Side-chain swaps in a minibinder against a DUF4184 family protein

The binder covered a largely helical surface of a DUF4184 family protein from Nocardioides, where hydrophobic side chains lay beside acidic ones and short stretches of loop. All structures and binding effects described here were predicted from computer models, and none was measured.

Target sequence: MIITNHVWTGAVIGAVAPGPVSAFAAGVVSHFVLDQVPHWGDDSIFMEVAVPDGLVGLAALGALARTARGDRRASVLAGMLGACLPDADKPSNLFFGRSPFPAALDEWHVSIQREHTDRLPQEVVVAAVGLLAARWVLRHDRPRRRVR

Starting binder, 66 residues: LLLLYKIEALLARRALPVAKRALKKGKASKMQRRIYRDARSPEYFSPSYFRYRHARIFYRHFLAPA

Predicted starting complex, target first:
Amino acid sequence: MIITNHVWTGAVIGAVAPGPVSAFAAGVVSHFVLDQVPHWGDDSIFMEVAVPDGLVGLAALGALARTARGDRRASVLAGMLGACLPDADKPSNLFFGRSPFPAALDEWHVSIQREHTDRLPQEVVVAAVGLLAARWVLRHDRPRRRVR
Amino acid sequence: LLLLYKIEALLARRALPVAKRALKKGKASKMQRRIYRDARSPEYFSPSYFRYRHARIFYRHFLAPA
């Protein structure tokens, strides 16, 4: 799944999580859940998709973190970081030739993927709608209840 | 567009020697094999080929029916 879709999902998770630790953990879980939803994947055009996706994803991360209010911002940031973490093997392999994760974890991560070469428009639409929805959620978030 | 071209070109140049090393060890991923195949050619880094690659992807995935 493109990283931008993990970014906005993590932001929404962070908005509803009790705190940053739970937001991060739920973000990581969400990454693997979304990877099992039928989505786009095609290594033959990897660079042409991953580079603009990474730039949009970084911009989205910054924009959603800025939109988050008050003490909730830490949870939103943690959720986004958790949701992006499992894909850290991609840049690590690309530029350093190794993964930060055990090989068994990376192999399992690959095995759960539901990739389709023709779902790129689907992912773009989901990203556009998801970013707008996450922005709306963060702008209309209720005052945080003191629970921690 | 020009910023995206420069970033993509830089990342491909940085990834190429890693991909070559992985191929020599027999451990190259599918992504690394594609990088080695394509990014060792100087034409890959030309602006016209950059525009062609992205236009082709856009046409095939968003305009042409499957």

The binder's first helix lay along the target's Val51, Pro52, Leu55 and Phe95. Its second met Asp43, Ser44, Phe46, Glu48 and Leu94, and its third ran from Ile45 and Glu48 to Leu120, Pro121 and Val124. Each trial made one swap in the working design, the best found up to that point.

The first trial was Leu4→Ile, in the first helix, where leucine had packed against the target's Val51 and Pro52. The ranking hardly moved, and leucine stayed. Isoleucine touched only Pro52, while the binder's Ile7 picked up Val51 and its Glu8 reached Met47 and Glu48. These neighbors may have made up for the lost contact.

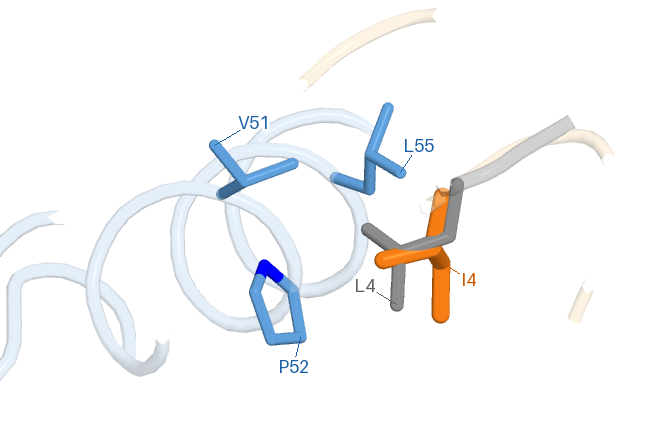
Leu4→Ile beside the target's Val51, Pro52 and Leu55, with the old side chain gray, the new one orange and target residues blue. Throughout, dashed lines are the polar contacts of just the one model drawn; a bond that most other predictions lack is treated as absent in the text.

Arg53→Lys changed a third-helix residue that lay against the target's Glu48 and formed a salt bridge with it. The variant scored below the working design and was dropped. No reliable binding arrangement emerged. Lysine keeps the positive charge, so arginine's longer reach or its flat, hydrogen-bonding guanidinium group may have mattered.

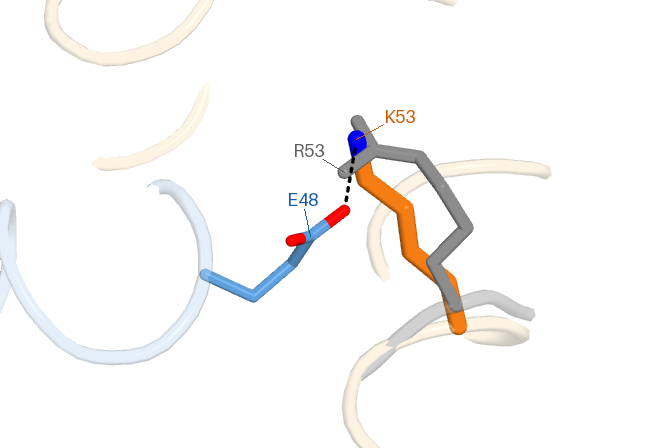
Arg53→Lys with the target's Glu48.

Glu8→Val replaced a first-helix glutamate that touched the target's Val51 and sat near the like charge of Glu48. Predicted affinity fell, so glutamate remained. The model could not place this binder with confidence, leaving no contacts to explain the loss. Valine's poor fit to helices may have outweighed any relief from repulsion.

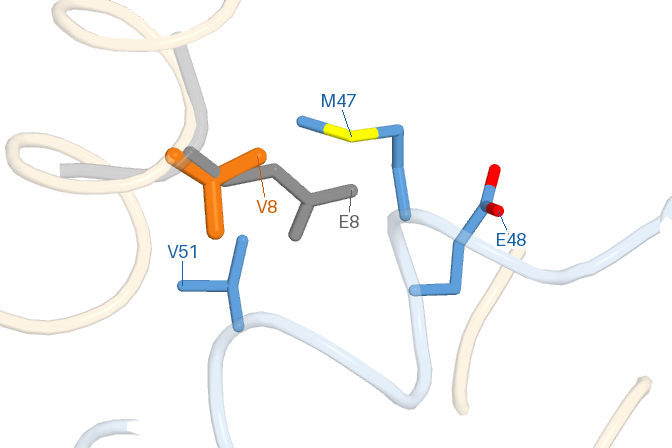
Glu8→Val near the target's Met47, Glu48 and Val51.

In the second helix, Ile35→Asn put a polar group where isoleucine had rested on the target's Leu94. The design scored about level and was not adopted. Asparagine found no lasting partner, and the binder's Lys30 lost touch with Asp43. Apparently these contacts contributed little.

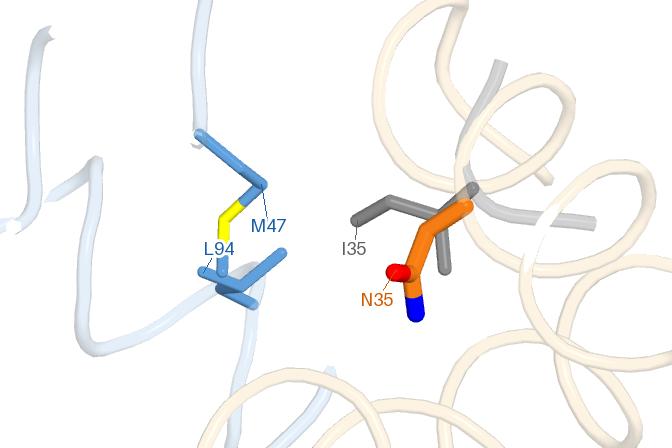
Ile35→Asn near the target's Met47 and Leu94.

Leu4→Tyr placed an aromatic ring at the leucine that contacted the target's Val51 and Pro52. It ranked worse and was set aside. The modelled complex was too uncertain to interpret, but since isoleucine had been tolerated, tyrosine may have been too bulky or polar for this spot.

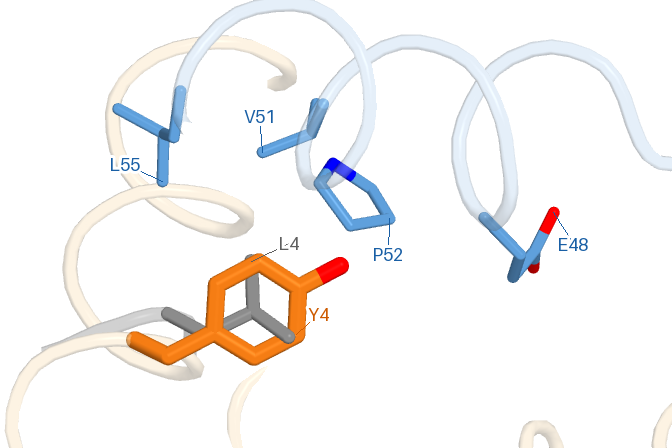
Leu4→Tyr with the target's Glu48, Val51, Pro52 and Leu55.

Arg14→Ala shortened a first-helix side chain that leaned on the target's Phe95. Predicted affinity was essentially unchanged, and arginine was retained. Alanine still touched the ring, suggesting that this contact needed neither length nor charge.

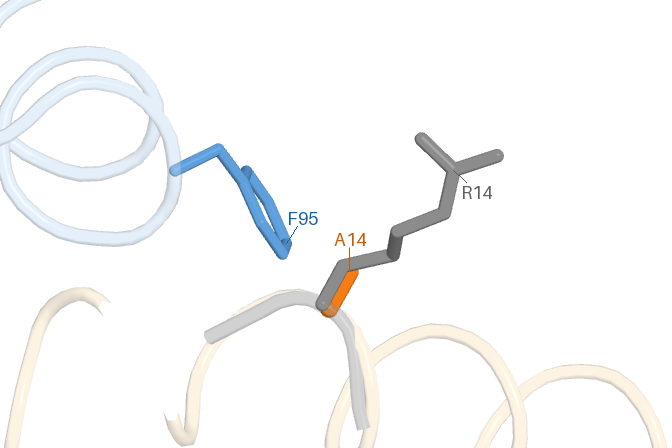
Arg14→Ala beside the target's Phe95.

Met31→Lys introduced a charge in the second helix, where methionine had packed against the target's Phe46 and Leu94. This variant scored above the working design and took its place. Lysine gave up Leu94 but kept Phe46, and it lay against Asp43 in a new salt bridge. Elsewhere, the binder's Ile7 gained Val51 and its Ala15 lost Leu94. Lysine probably suited this boundary between greasy and acidic surface, offering a hydrocarbon stem to the ring and a charged tip to the carboxylate.

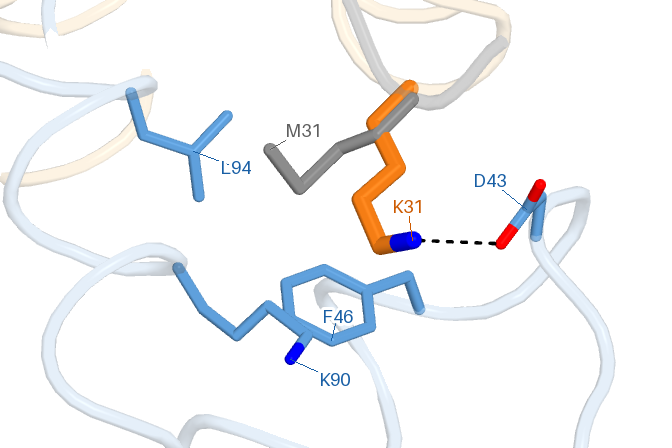
Met31→Lys among the target's Asp43, Phe46, Lys90 and Leu94.

Leu10→Phe enlarged a first-helix residue that had no consistent contact with the target. The ranking held steady, and the swap was left out. Phenylalanine found no partner either, so the added hydrophobic surface presumably went unused.

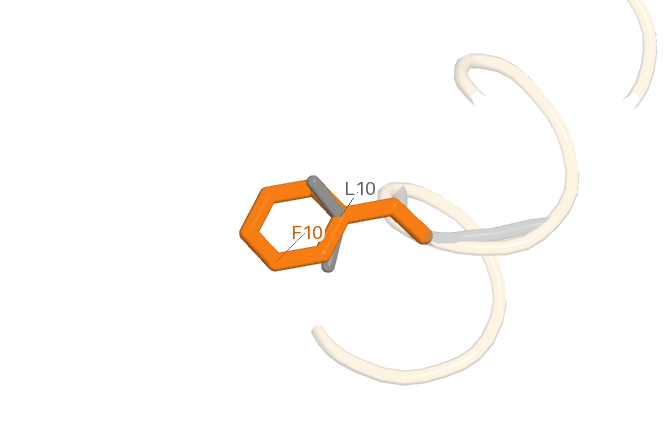
Leu10→Phe, with no target residue near enough to draw.

Arg34→Asn removed a second-helix arginine that hydrogen-bonded to the backbone of the target's Ser44 and formed a salt bridge with Glu48. Predicted affinity rose, and Asn34 joined Lys31 in the working design. Asparagine made a hydrogen bond to the backbone of Asp43, while the binder's Ile7 slipped off Val51. Despite the lost salt bridge, a shorter, uncharged side chain may have fitted more easily against this loop.

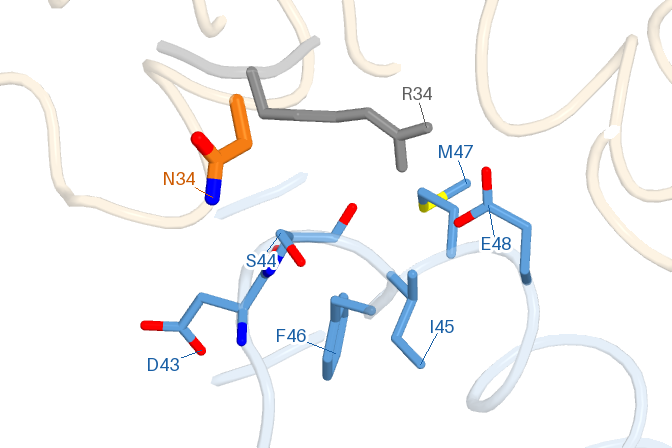
Arg34→Asn beside the target's stretch from Asp43 to Glu48.

Asn34→Ala then took away the amide that bonded to the target's Asp43 backbone. The result ranked about the same, so asparagine stayed. Alanine packed against Ser44, and the binder's Arg37 formed a hydrogen bond to that residue's backbone. The earlier gain therefore seemed to owe more to removing arginine than to asparagine's particular bond, although Arg37 may have compensated.

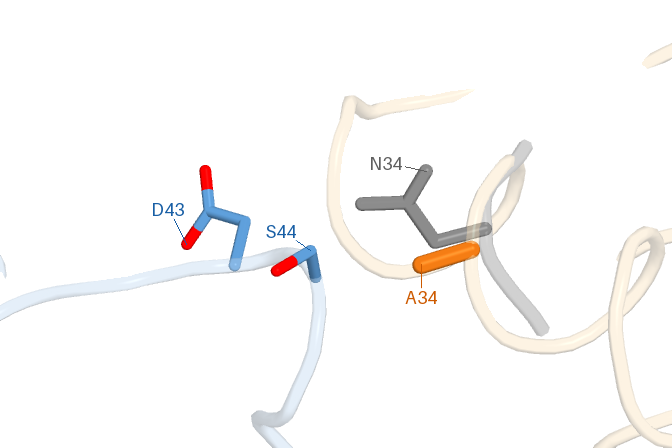
Asn34→Ala with the target's Asp43 and Ser44.

Arg14→Glu reversed the charge of the residue resting on the target's Phe95. It scored on a par with the working design and was not kept. Glutamate touched the ring as arginine and alanine had, another sign that charge mattered little here.

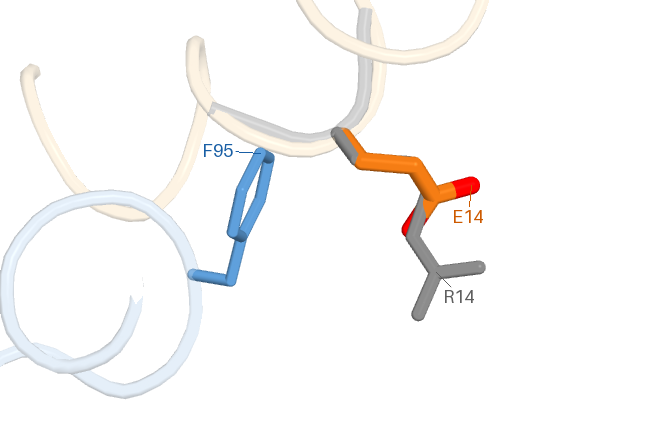
Arg14→Glu beside the target's Phe95.

Ala15→Phe added a ring in the first helix, where alanine now touched only the target's Phe95. The variant ranked better and became the working design. Phenylalanine reached Met47, Leu94 and Phe95 together. The binder's Glu8 also gained Met47 and its Arg14 bonded to the Phe95 backbone, while its Val18 lost Leu94 and Phe95. The ring likely filled a hydrophobic space that alanine had left open.

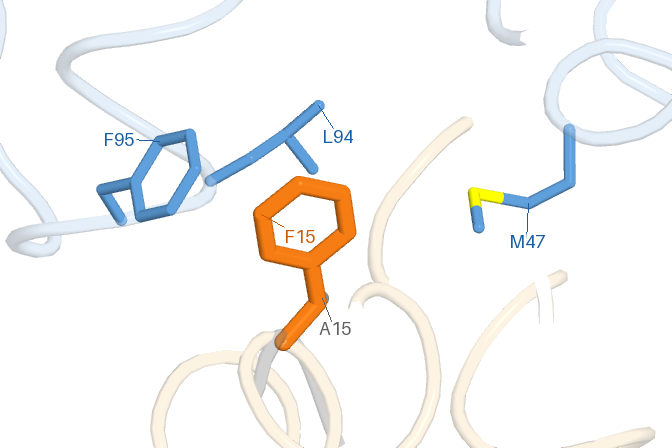
Ala15→Phe among the target's Met47, Leu94 and Phe95.

Lys6→Arg exchanged positive side chains at a first-helix position with no stable target contact. Predicted affinity showed no real shift, and lysine remained. Arginine also failed to engage the target, which probably explained the indifference.

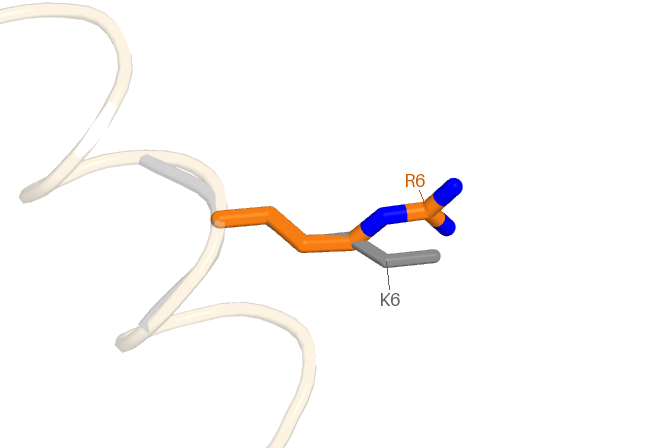
Lys6→Arg, with no target residue in drawing range.

Lys20→Glu flipped a charge farther along that helix, where lysine had no regular partner on the target. The design scored much as before and was not carried forward. Glutamate had no partner either, so the charge was probably too remote to matter.

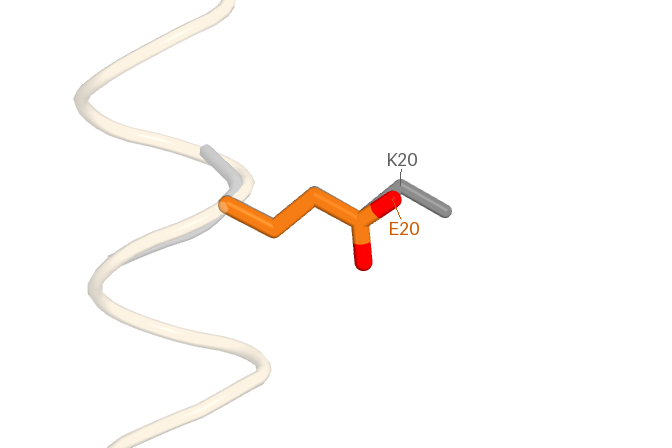
Lys20→Glu, with no target residue close enough to show.

His61→Leu altered a third-helix residue that packed against the target's Leu120 and Pro121 and hydrogen-bonded to the backbone of Thr117. The variant scored below the working design, which kept histidine. Leucine preserved the packing but could not make the hydrogen bond, the likeliest cause of the drop.

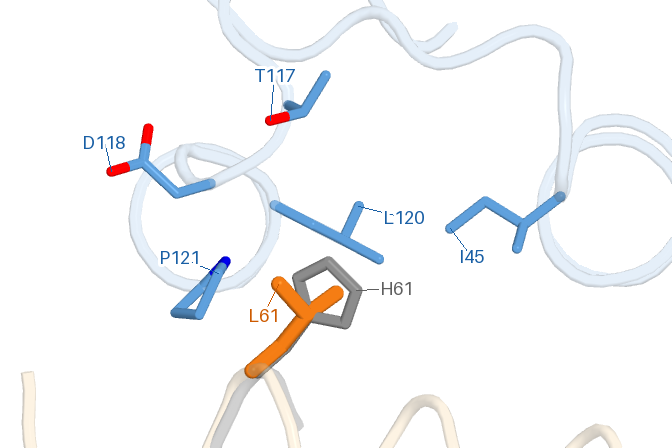
His61→Leu with the target's Ile45, Thr117, Asp118, Leu120 and Pro121.

Ala12→Trp put a large ring system in the first helix, where alanine only grazed the target's Met47. Predicted affinity fell sharply, and the swap was discarded. Tryptophan did pack against Met47, and the binder's Tyr44 gained a hydrogen bond to the target's Glu48, while its Glu8 lost Met47. These contacts did not account for so large a loss, though crowding was a possibility.

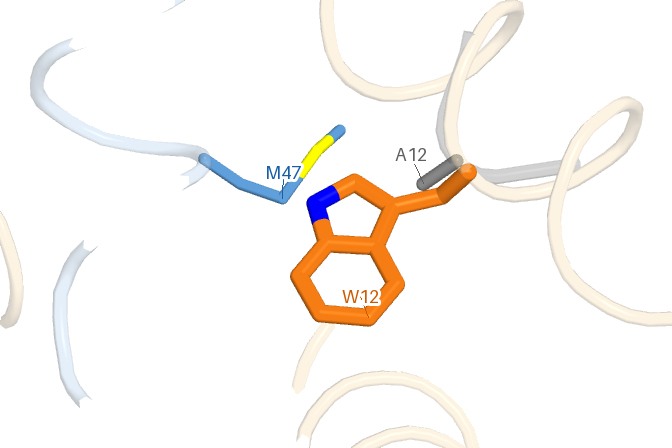
Ala12→Trp beside the target's Met47.

Arg53→His returned to the arginine that packed against the target's Glu48 and paired with its charge. This design ranked far worse, so arginine stayed. As with lysine, no trustworthy complex was obtained. Histidine is shorter still and mostly neutral, consistent with a need for both reach and charge.

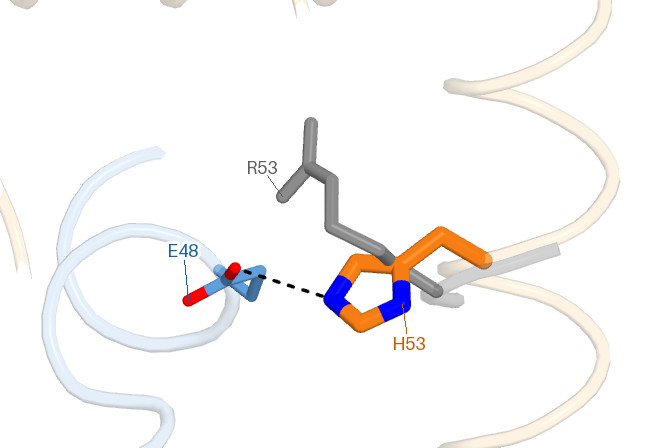
Arg53→His with the target's Glu48.

Arg14→Glu was tried again with Phe15 next door, now that arginine both touched the target's Phe95 and hydrogen-bonded to its backbone. The ranking was about the same, and arginine was left in place. Glutamate kept the packing and lost the bond, which thus appeared dispensable.

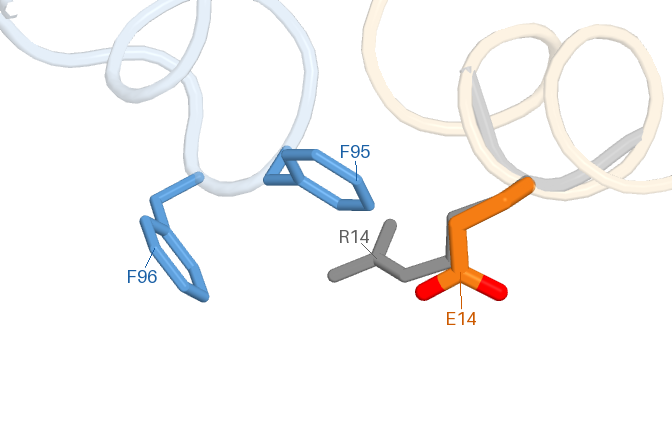
Arg14→Glu near the target's Phe95 and Phe96.

The best design overall carried Ala15→Phe + Met31→Lys + Arg34→Asn. It ranked far better than the starting binder, and its interface was modelled with confidence.

Final binder: LLLLYKIEALLARRFLPVAKRALKKGKASKKQRNIYRDARSPEYFSPSYFRYRHARIFYRHFLAPA

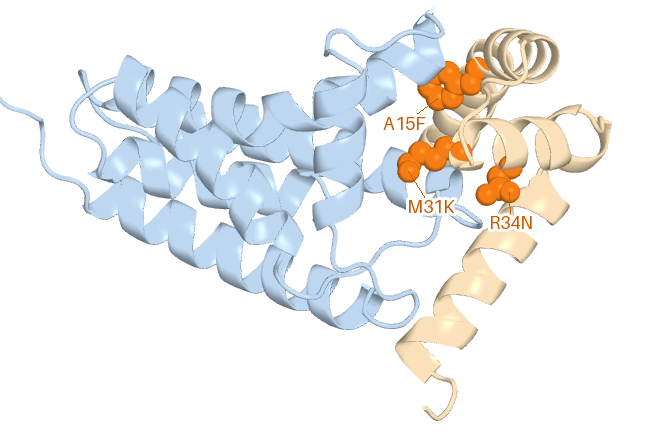
The final complex, with the target pale blue, the binder pale orange and the side chains changed from the start as orange spheres.

For this target, the predictions favored a binder with an aromatic ring at position 15 against the target's Met47, Leu94 and Phe95, and a lysine at 31 spanning Phe46 and Asp43. They preferred arginine at 53 opposite Glu48, histidine at 61 within bonding reach of the Thr117 backbone, a small uncharged residue at 34, and a medium aliphatic one at 4 beside Pro52. The binder's Ile7, Leu11, Ile57 and Phe62 supplied further hydrophobic packing, but were never varied. Positions 6, 10, 14, 20 and 35 tolerated the swaps tried.

The predictions argued against tyrosine at 4, valine at 8, tryptophan at 12, lysine or histidine at 53, and leucine at 61. Added bulk was favored only where a hydrophobic space seemed ready for it, and neither a salt bridge nor an apparent charge clash was enough by itself to show whether a residue should stay.